The surface our binder covered was a stretch of beta strands, with loops along its edges and a helix lying beside it, where hydrophobic side chains mingled with charged ones. It belonged to NADH-quinone oxidoreductase subunit C from Candidatus Bathyarchaeota archaeon.

The target's sequence: MIEVLNSLRDLLGSDLFDFYRDRYGRYYLLTKAERILDVVGLIVKFDGRFIALSANDLGSLGFELIYHFDFSGFGEPHVVSIKVRVSRENPVIKSIVNIVEAANWAEREIMELMGVKFEGHPDPRRLFLPYAWPKEEVA

We began with a 76-residue minibinder that laid two helices across that surface: MSEDRERRRRDAVGRIYLDELREIIEQARAGGDPRHHIAALRRMRRKQNEAANPELIRQFRAALDELEDLIRRASS

Predicted complex (target, then binder):
């Protein structure tokens, strides 16, 4: 656990805006949305397992996404939670699904319910003409 | 045993969601507009049975009902 936390601190440097531990032993850090792939990549290298993605509407402050990872190799669940914020004007972040397939459903759900765009999310939509389900007209 | 580990995982997730929900409620009571939390409420309702611990499920559902009530009052 200490190794992954030190590595995250070194990776992020001044992009680490907040870092704390709650009363249940969960670690939280706040960083830039643009760093999410760097962070998730490092967490997976340390065998962190994705367990949940939370999304909160912060009103004028935009949206907050919280990526929760479990490091159960320490004898009990140890959670590290990554907070990032996106603006309401440009609510876009890179999808983590290429690193963590388990996040697929959560990203789709948040995109549907809150309008946050996950760049690079696998979208199985296919346009084939003529078919029973045209969404956008093509020539 | 993998069943015990899965129960612990489910309860860890459930407690995370409960803590976040309580923070939303606290913000609403401190003068925030709870109506922008409608999407979060919808999503958390889908997860109201995520935990394995019945008491945690009960607390989560009670918190969801409280947030829904705050939204309803702000919308009237």
């Amino acid at each position: 656990m200490i190794e992954v936390l030190n590595s995250l601190r070194d990776l992020l440097g001044s992009d680490l805006f907040d870092f704390y531990r709650d009363r249940y032993g969960r670690y939280y850090l706040l960083t830039k949305a643009e760093r999410i792939l760097d962070v998730v990549g490092l967490i997976v290298k340390f065998d962190g397992r994705f367990i949940a993605l939370s999304a909160n509407d912060l009103g004028s402050l935009g949206f907050e996404l919280i990526y929760h990872f479990d490091f159960s190799g320490f004898g009990e669940p140890h959670v590290v939670s990554i907070k990032v914020r996106v603006s309401r004007e440009n609510p876009v972040i890179k999808s983590i699904v290429n690193i963590v397939e388990a996040a697929n459903w959560a990203e789709r759900e948040i995109m549907e319910l809150m309008g946050v765009k996950f760049e690079g999310h696998p979208d199985p939509r296919r346009l084939f003409l003529p078919y029973a389900w045209p969404k956008e007209e093509v020539a | 045993m993998s069943e015990d580990r899965e129960r612990r995982r489910r309860d860890a997730v459930g407690r995370i969601y409960l803590d976040e929900l309580r923070e939303i409620i606290e913000q609403a009571r401190a003068g925030g507009d709870p109506r922008h939390h409608i999407a979060a409420l919808r999503r958390m309702r889908r997860k109201q049975n995520e935990a394995a611990n019945p008491e945690l499920i009960r607390q989560f559902r009670a918190a969801l009902d409280e947030l829904e009530d705050l939204i309803r009052r702000a919308s009237s």

However believable they sound, the structures and binding effects I describe were all computed, and none was measured. A script chose the swaps, always in the binder, and each mutant was built on and compared with the best design so far, the current lead.

The first mutant, p.Arg9Trp/p.Glu20Leu, ranked far lower than the start. In the binder's first helix, Arg9 had rested on target Ile51, and Glu20 had hydrogen-bonded to target Ser54 and His68. A leucine side chain cannot make such bonds, but the mutant could not be placed reliably, and I could not divide the blame.

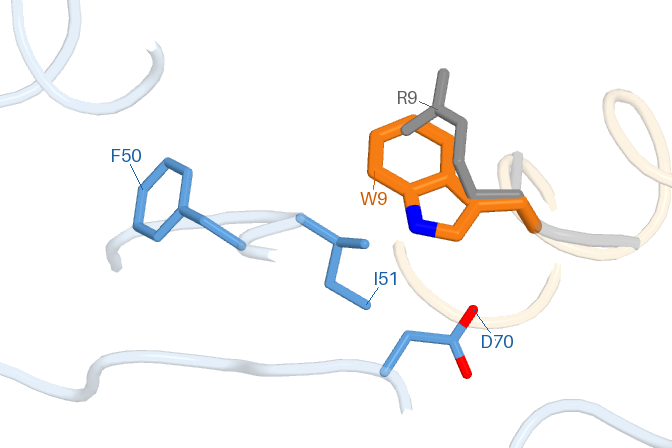
Here p.Arg9Trp is laid onto the earlier pose, with the old side chain gray, the new one orange, and target Phe50, Ile51 and Asp70 blue. Each close-up shows one of several predicted models, with close polar atoms joined by dashes; a bond that most other predictions lack is treated as absent in the text.

In the second helix, p.Arg43Lys was predicted to be very damaging. Arg43 had hydrogen-bonded to the target's Leu53 backbone, formed a salt bridge with Glu109, and lain against Ile110 and Leu113. Lysine kept the backbone bond but lost the bridge and Ile110. Positive charge alone was apparently insufficient, perhaps because arginine's broad tip can reach several partners at once.

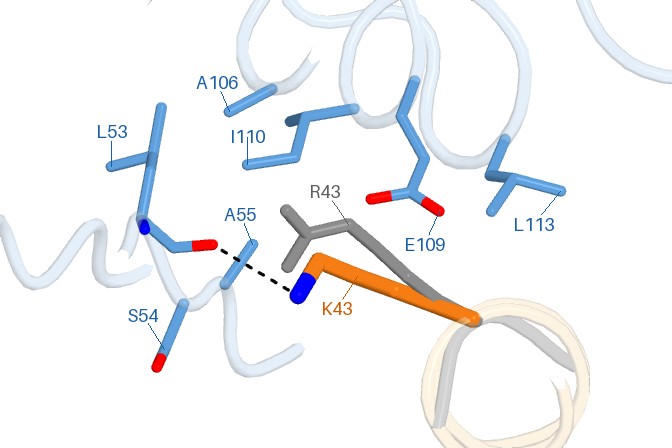
The swap p.Arg43Lys appears among target Leu53, Glu109, Ile110 and Leu113.

Back in the first helix, p.Val13Ala was expected to help. Valine had pressed on target Ile51, whereas alanine only grazed Ile51 and Ala52. The binder shifted, bringing its Arg5 and Arg8 against the target's loop residue Phe74, with Arg8 also bonding to the Gly73 backbone. The smaller side chain may have let the helix settle differently. This became the current lead.

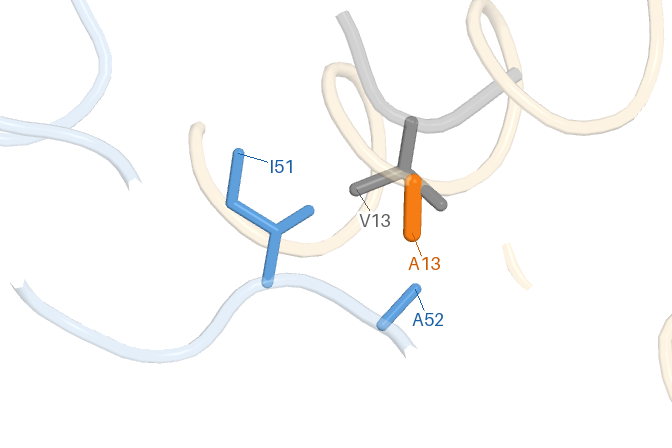
Target Ile51 and Ala52 are drawn beside p.Val13Ala.

For p.Glu20Gln, the predicted effect was negative. Glutamine held on to target Ser54 but lost the hydrogen bond to His68, and the binder moved, giving up some loop contacts. Since the two side chains are nearly the same size, I suspected that the histidine preferred a charged acceptor.

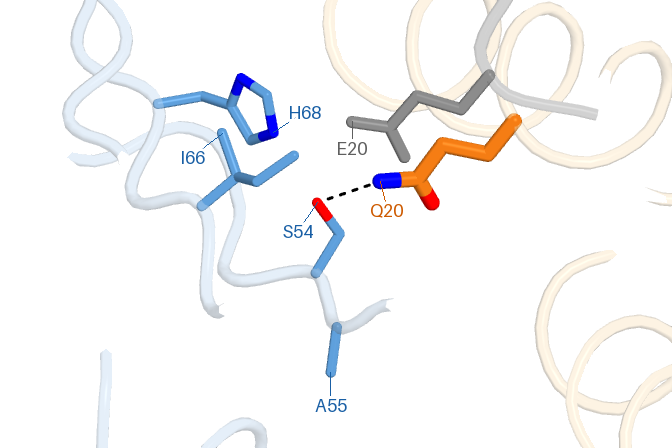
This view shows p.Glu20Gln with target Ser54, Ile66 and His68.

Near the binder's amino terminus, p.Arg5Gly was predicted to be harmless, with no gain to carry forward. Arg5 had touched target Phe74 but also sat near the like charge of target Arg49. Glycine made no lasting contact, so lost packing and relieved repulsion may have cancelled.

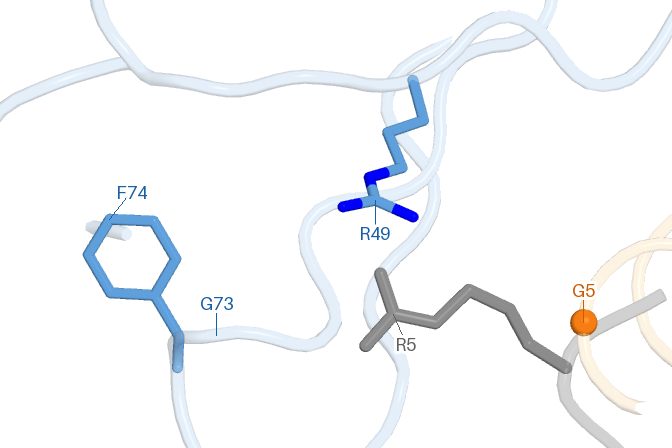
The swap p.Arg5Gly is seen with target Arg49, Gly73 and Phe74.

The mutant p.Ile16Tyr/p.Arg43Tyr was expected to hurt badly. Ile16, in the first helix, had nestled among target Arg26, Ile51 and His68, while Arg43 had linked the target's strand and helix. With both replaced, no trustworthy arrangement emerged. Either ring might have been a poor fit.

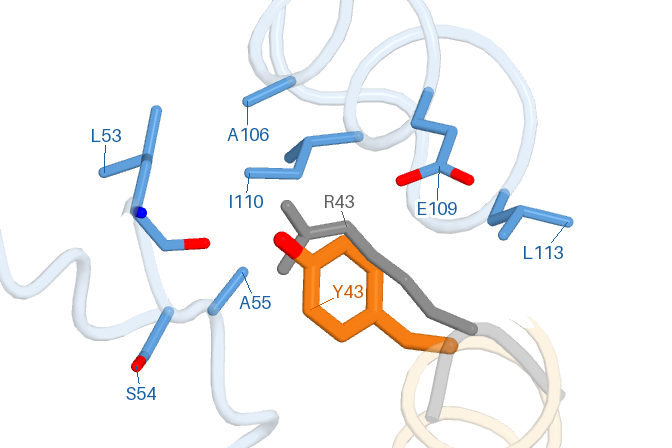
Laid onto the earlier pose, p.Arg43Tyr is shown with target Leu53, Glu109, Ile110 and Leu113.

One turn beyond position 43, p.Lys47Tyr ranked far lower. Lysine had formed a salt bridge with target Glu109. Tyrosine found no stable partner, and binder Arg8 also let go of the target loop. The bulky ring may have disturbed the binder's seating, though the contacts did not establish why the penalty was so large.

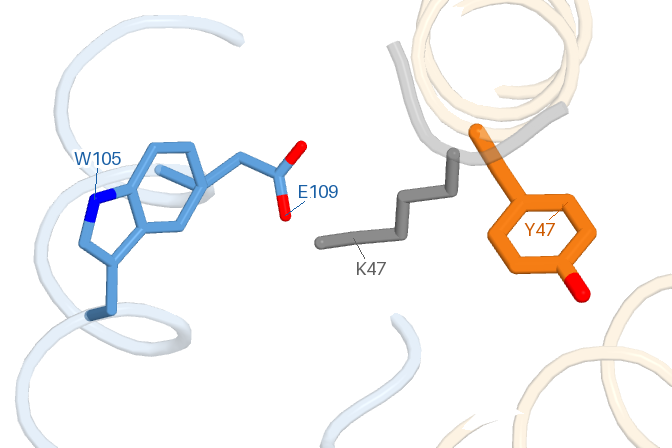
Target Trp105 and Glu109 accompany p.Lys47Tyr.

With a swap in each helix, p.Arg15Gln/p.His36Arg was predicted to be harmful. Binder position 15 scarcely reached target Arg26 before or after. At position 36, histidine's packing against target Asp57 and Gly59 gave way to an arginine hydrogen bond to the Asp57 backbone. Contacts with the target's Gly73 and Phe74 were lost too, which may have mattered, but neither swap was tested alone.

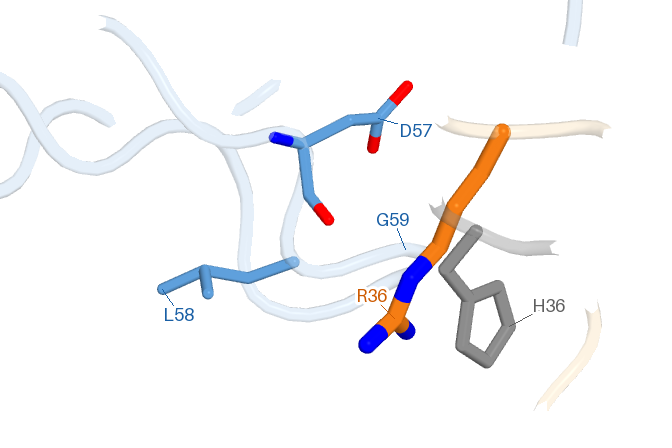
Here p.His36Arg is drawn with target Asp57, Leu58 and Gly59.

The single swap p.His36Tyr ranked about level with the current lead and was not kept. Tyrosine lay against target Asp57 and Gly59 as histidine had, so one ring seemed able to replace another. Meanwhile, binder Arg43 traded the target's Leu53 backbone and Glu109 bridge for the Ala55 backbone and packing on Met114, possibly an even exchange.

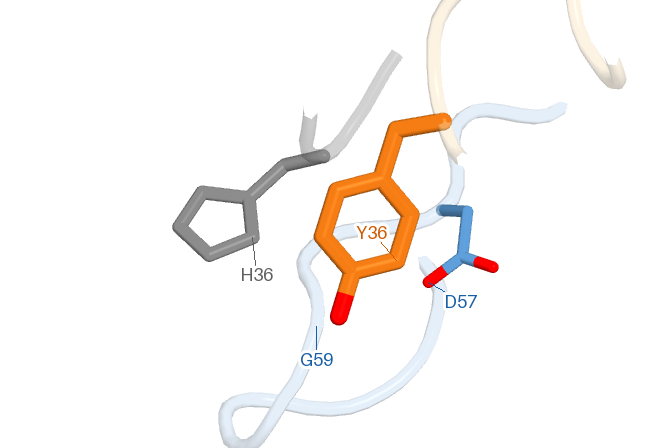
The swap p.His36Tyr appears beside target Asp57 and Gly59.

The predicted effect of p.Glu20Arg was strongly negative. Where glutamate had bonded to target Ser54 and His68, arginine held nothing steadily, and the binder shifted and lost loop contacts. A longer, positive hydrogen-bond donor was probably ill suited to a site that had accommodated a carboxylate.

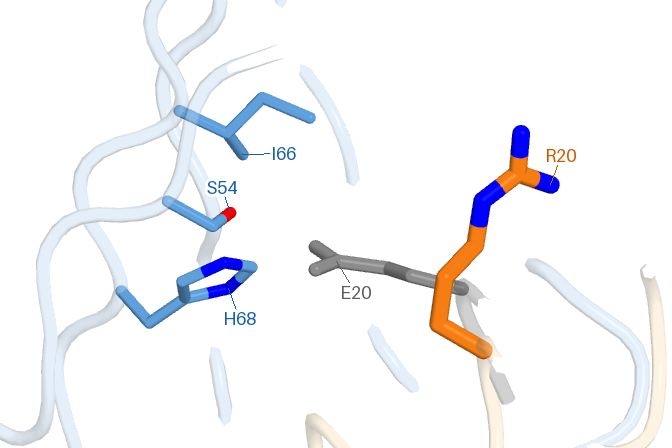
Target Ser54, Ile66 and His68 are shown around p.Glu20Arg.

Next came p.Tyr17Phe, in the first helix, which was predicted to be advantageous. Without its hydroxyl, the ring still covered target Ala52 and now reached Ser54 too, while binder Arg46 gained a salt bridge with target Glu112. Burying a hydroxyl without a partner is costly, so a plain ring may have suited this strand better. The current lead now carried Ala13 and Phe17.

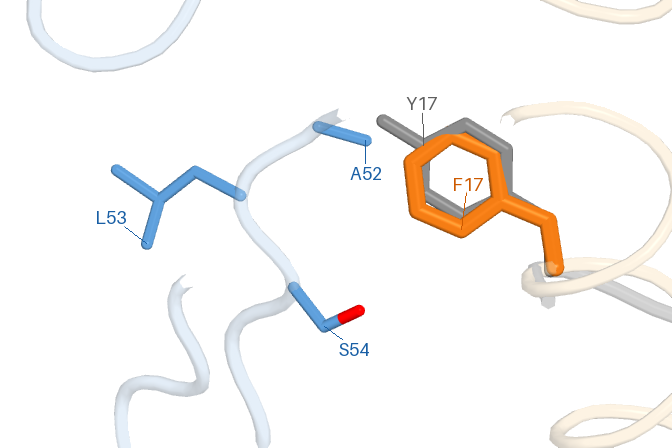
This close-up shows p.Tyr17Phe with target Ala52, Leu53 and Ser54.

In the second helix, p.His36Leu/p.Arg46Met ranked higher. Position 36 only brushed target Asp57 and Gly59, before and after. Arg46 had bridged to target Glu112 and leaned on Leu113, whereas methionine just skimmed Glu109 and Leu113. These contacts did not explain the gain, and neither swap could claim it alone. Both joined the current lead.

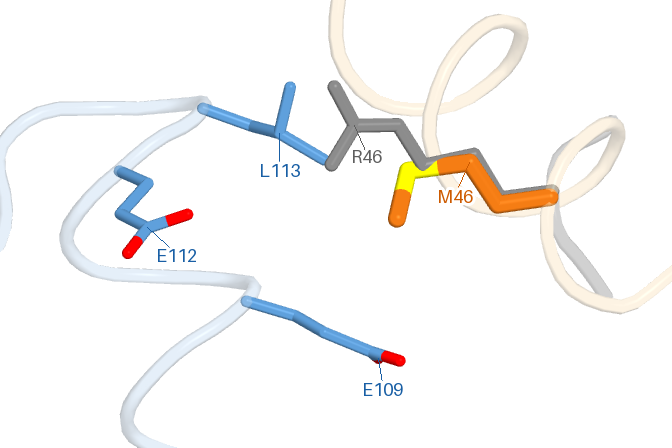
The swap p.Arg46Met is drawn with target Glu109, Glu112 and Leu113.

The mutant p.Ile16Val was expected to hurt a great deal. Valine, just one carbon smaller, still met target Arg26 and His68 but no longer reached Ile51. Binder Phe17 also came off target Ser54, and binder Ala39 off target Met114. I inferred that slightly underfilling this site could unsettle both helices.

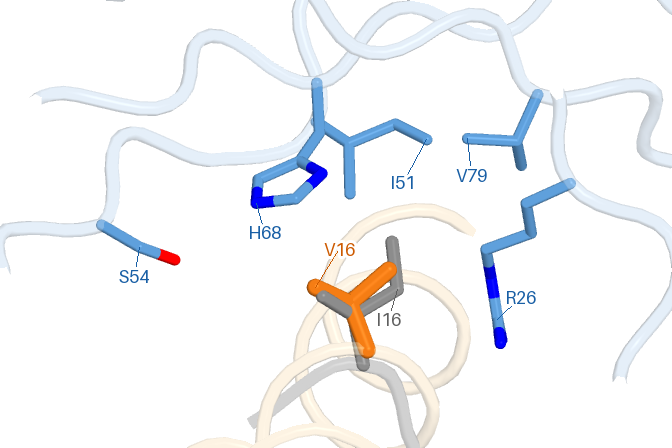
Target Arg26, Ile51 and His68 are drawn around p.Ile16Val.

The swap p.Lys47Leu was predicted to be tolerated, leaving the current lead unchanged. The salt bridge to target Glu109 dwindled to a faint touch. That bridge therefore looked dispensable, and the earlier trouble with tyrosine more likely came from its size or shape.

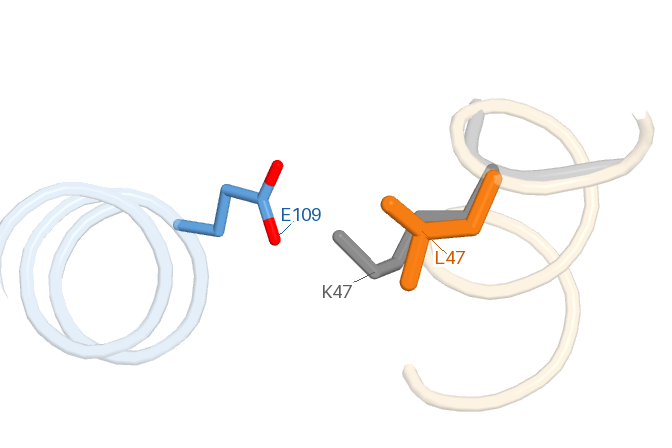
Here p.Lys47Leu is seen next to target Glu109.

Together, p.Leu36Tyr/p.Arg43Gln ranked lower. Position 36 remained at the fringe, hardly meeting target Asp57. Gln43 bonded to the target's Ala55 backbone instead of Leu53 and kept Leu113, but lost Ile110 and the Glu109 bridge. Because Tyr36 had been tolerated in an earlier lead, glutamine was the likelier cause, though it was not isolated.

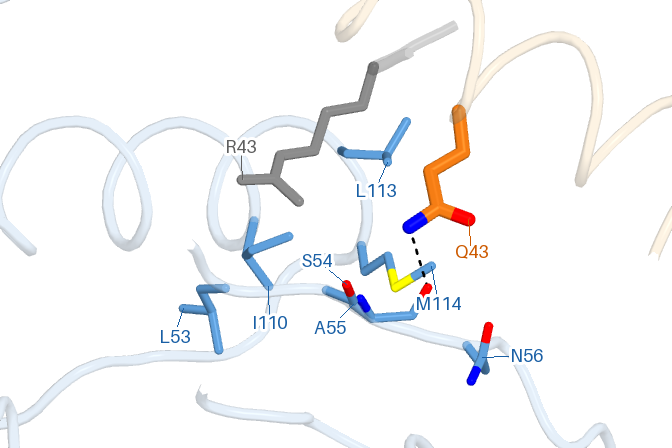
The swap p.Arg43Gln appears with target Leu53, Ala55, Ile110 and Leu113.

For p.Arg9Tyr, the predicted effect was neutral, and the swap was not kept. By now Arg9 was bonding to the target's Ile51 backbone and resting on Phe74. Tyrosine instead lay against target Arg49 and hydrogen-bonded to Asp70, apparently a comparable set of contacts.

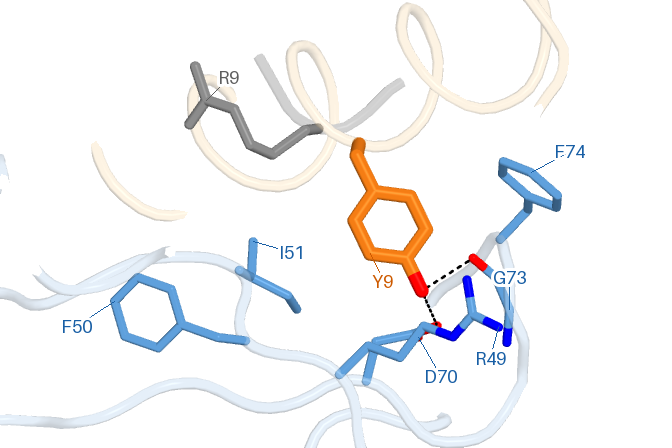
This view shows p.Arg9Tyr with target Arg49, Ile51, Asp70 and Phe74.

The mutant p.Ile16Met was predicted to be very harmful. Methionine retained target Arg26 and His68 and reached Val79, but, like valine, it lost Ile51. Being hydrophobic did not seem enough here, and isoleucine's particular length and branching probably mattered.

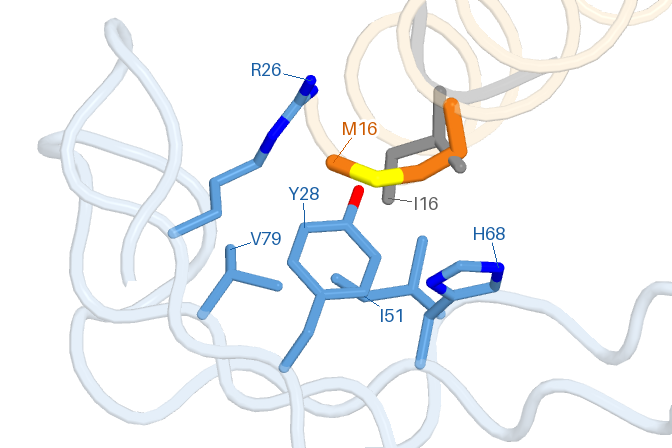
Target Arg26, Ile51, His68 and Val79 accompany p.Ile16Met.

The pair p.Ala13Val/p.Arg43Leu ranked far lower. Valine again pressed on target Ile51, while Leu43 kept only target Leu113, its side chain unable to form arginine's hydrogen bond or salt bridge. Binder Arg8 lost the target loop, and binder Arg9 its backbone bond. Given the earlier results at these positions, both swaps may have contributed.

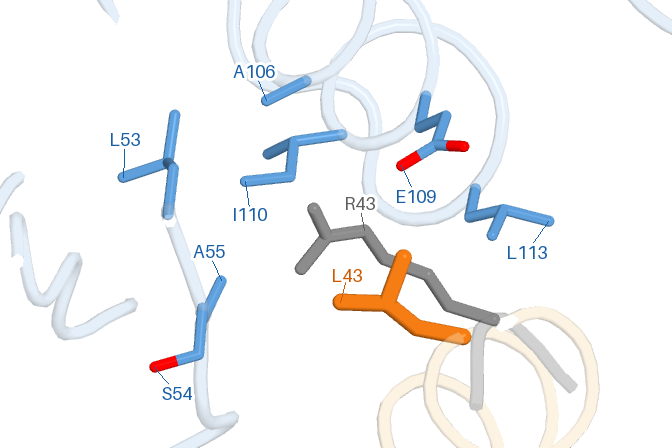
Here p.Arg43Leu is drawn among target Leu53, Glu109, Ile110 and Leu113.

The best design overall was therefore p.Val13Ala/p.Tyr17Phe/p.His36Leu/p.Arg46Met. It ranked far higher than the start, and its interface was predicted with confidence.

Its sequence: MSEDRERRRRDAAGRIFLDELREIIEQARAGGDPRLHIAALRRMRMKQNEAANPELIRQFRAALDELEDLIRRASS

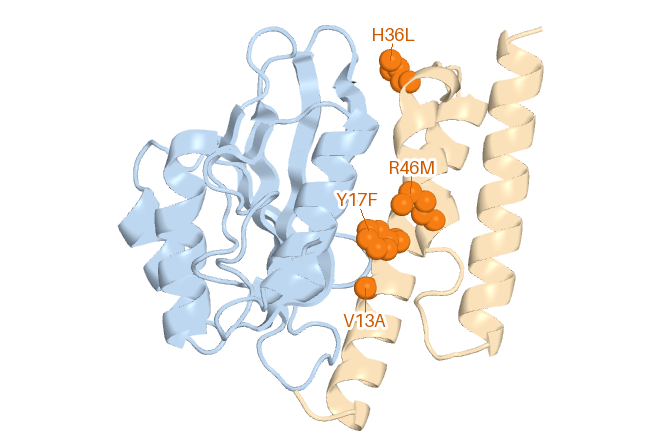
The whole final complex shows the target in pale blue and the binder in pale orange, with side chains changed from the start as orange spheres.

So what did this target want from a binder? The predictions favored keeping isoleucine at 16, fitted among target Arg26, Ile51 and His68; glutamate at 20, hydrogen-bonded to target Ser54 and His68; and arginine at 43, spanning the target's strand backbone and its helix around Glu109. Around that core, they favored a small alanine at 13 and a plain phenylalanine ring at 17, with leucine at 36 and methionine at 46 supported only as a pair.

Binder positions 5, 9, 36 and 47 each allowed some change. What the predictions advised against was tyrosine at 47, a shorter or unbranched side chain at 16, a neutral or positive one at 20, and replacing Arg43, even with lysine.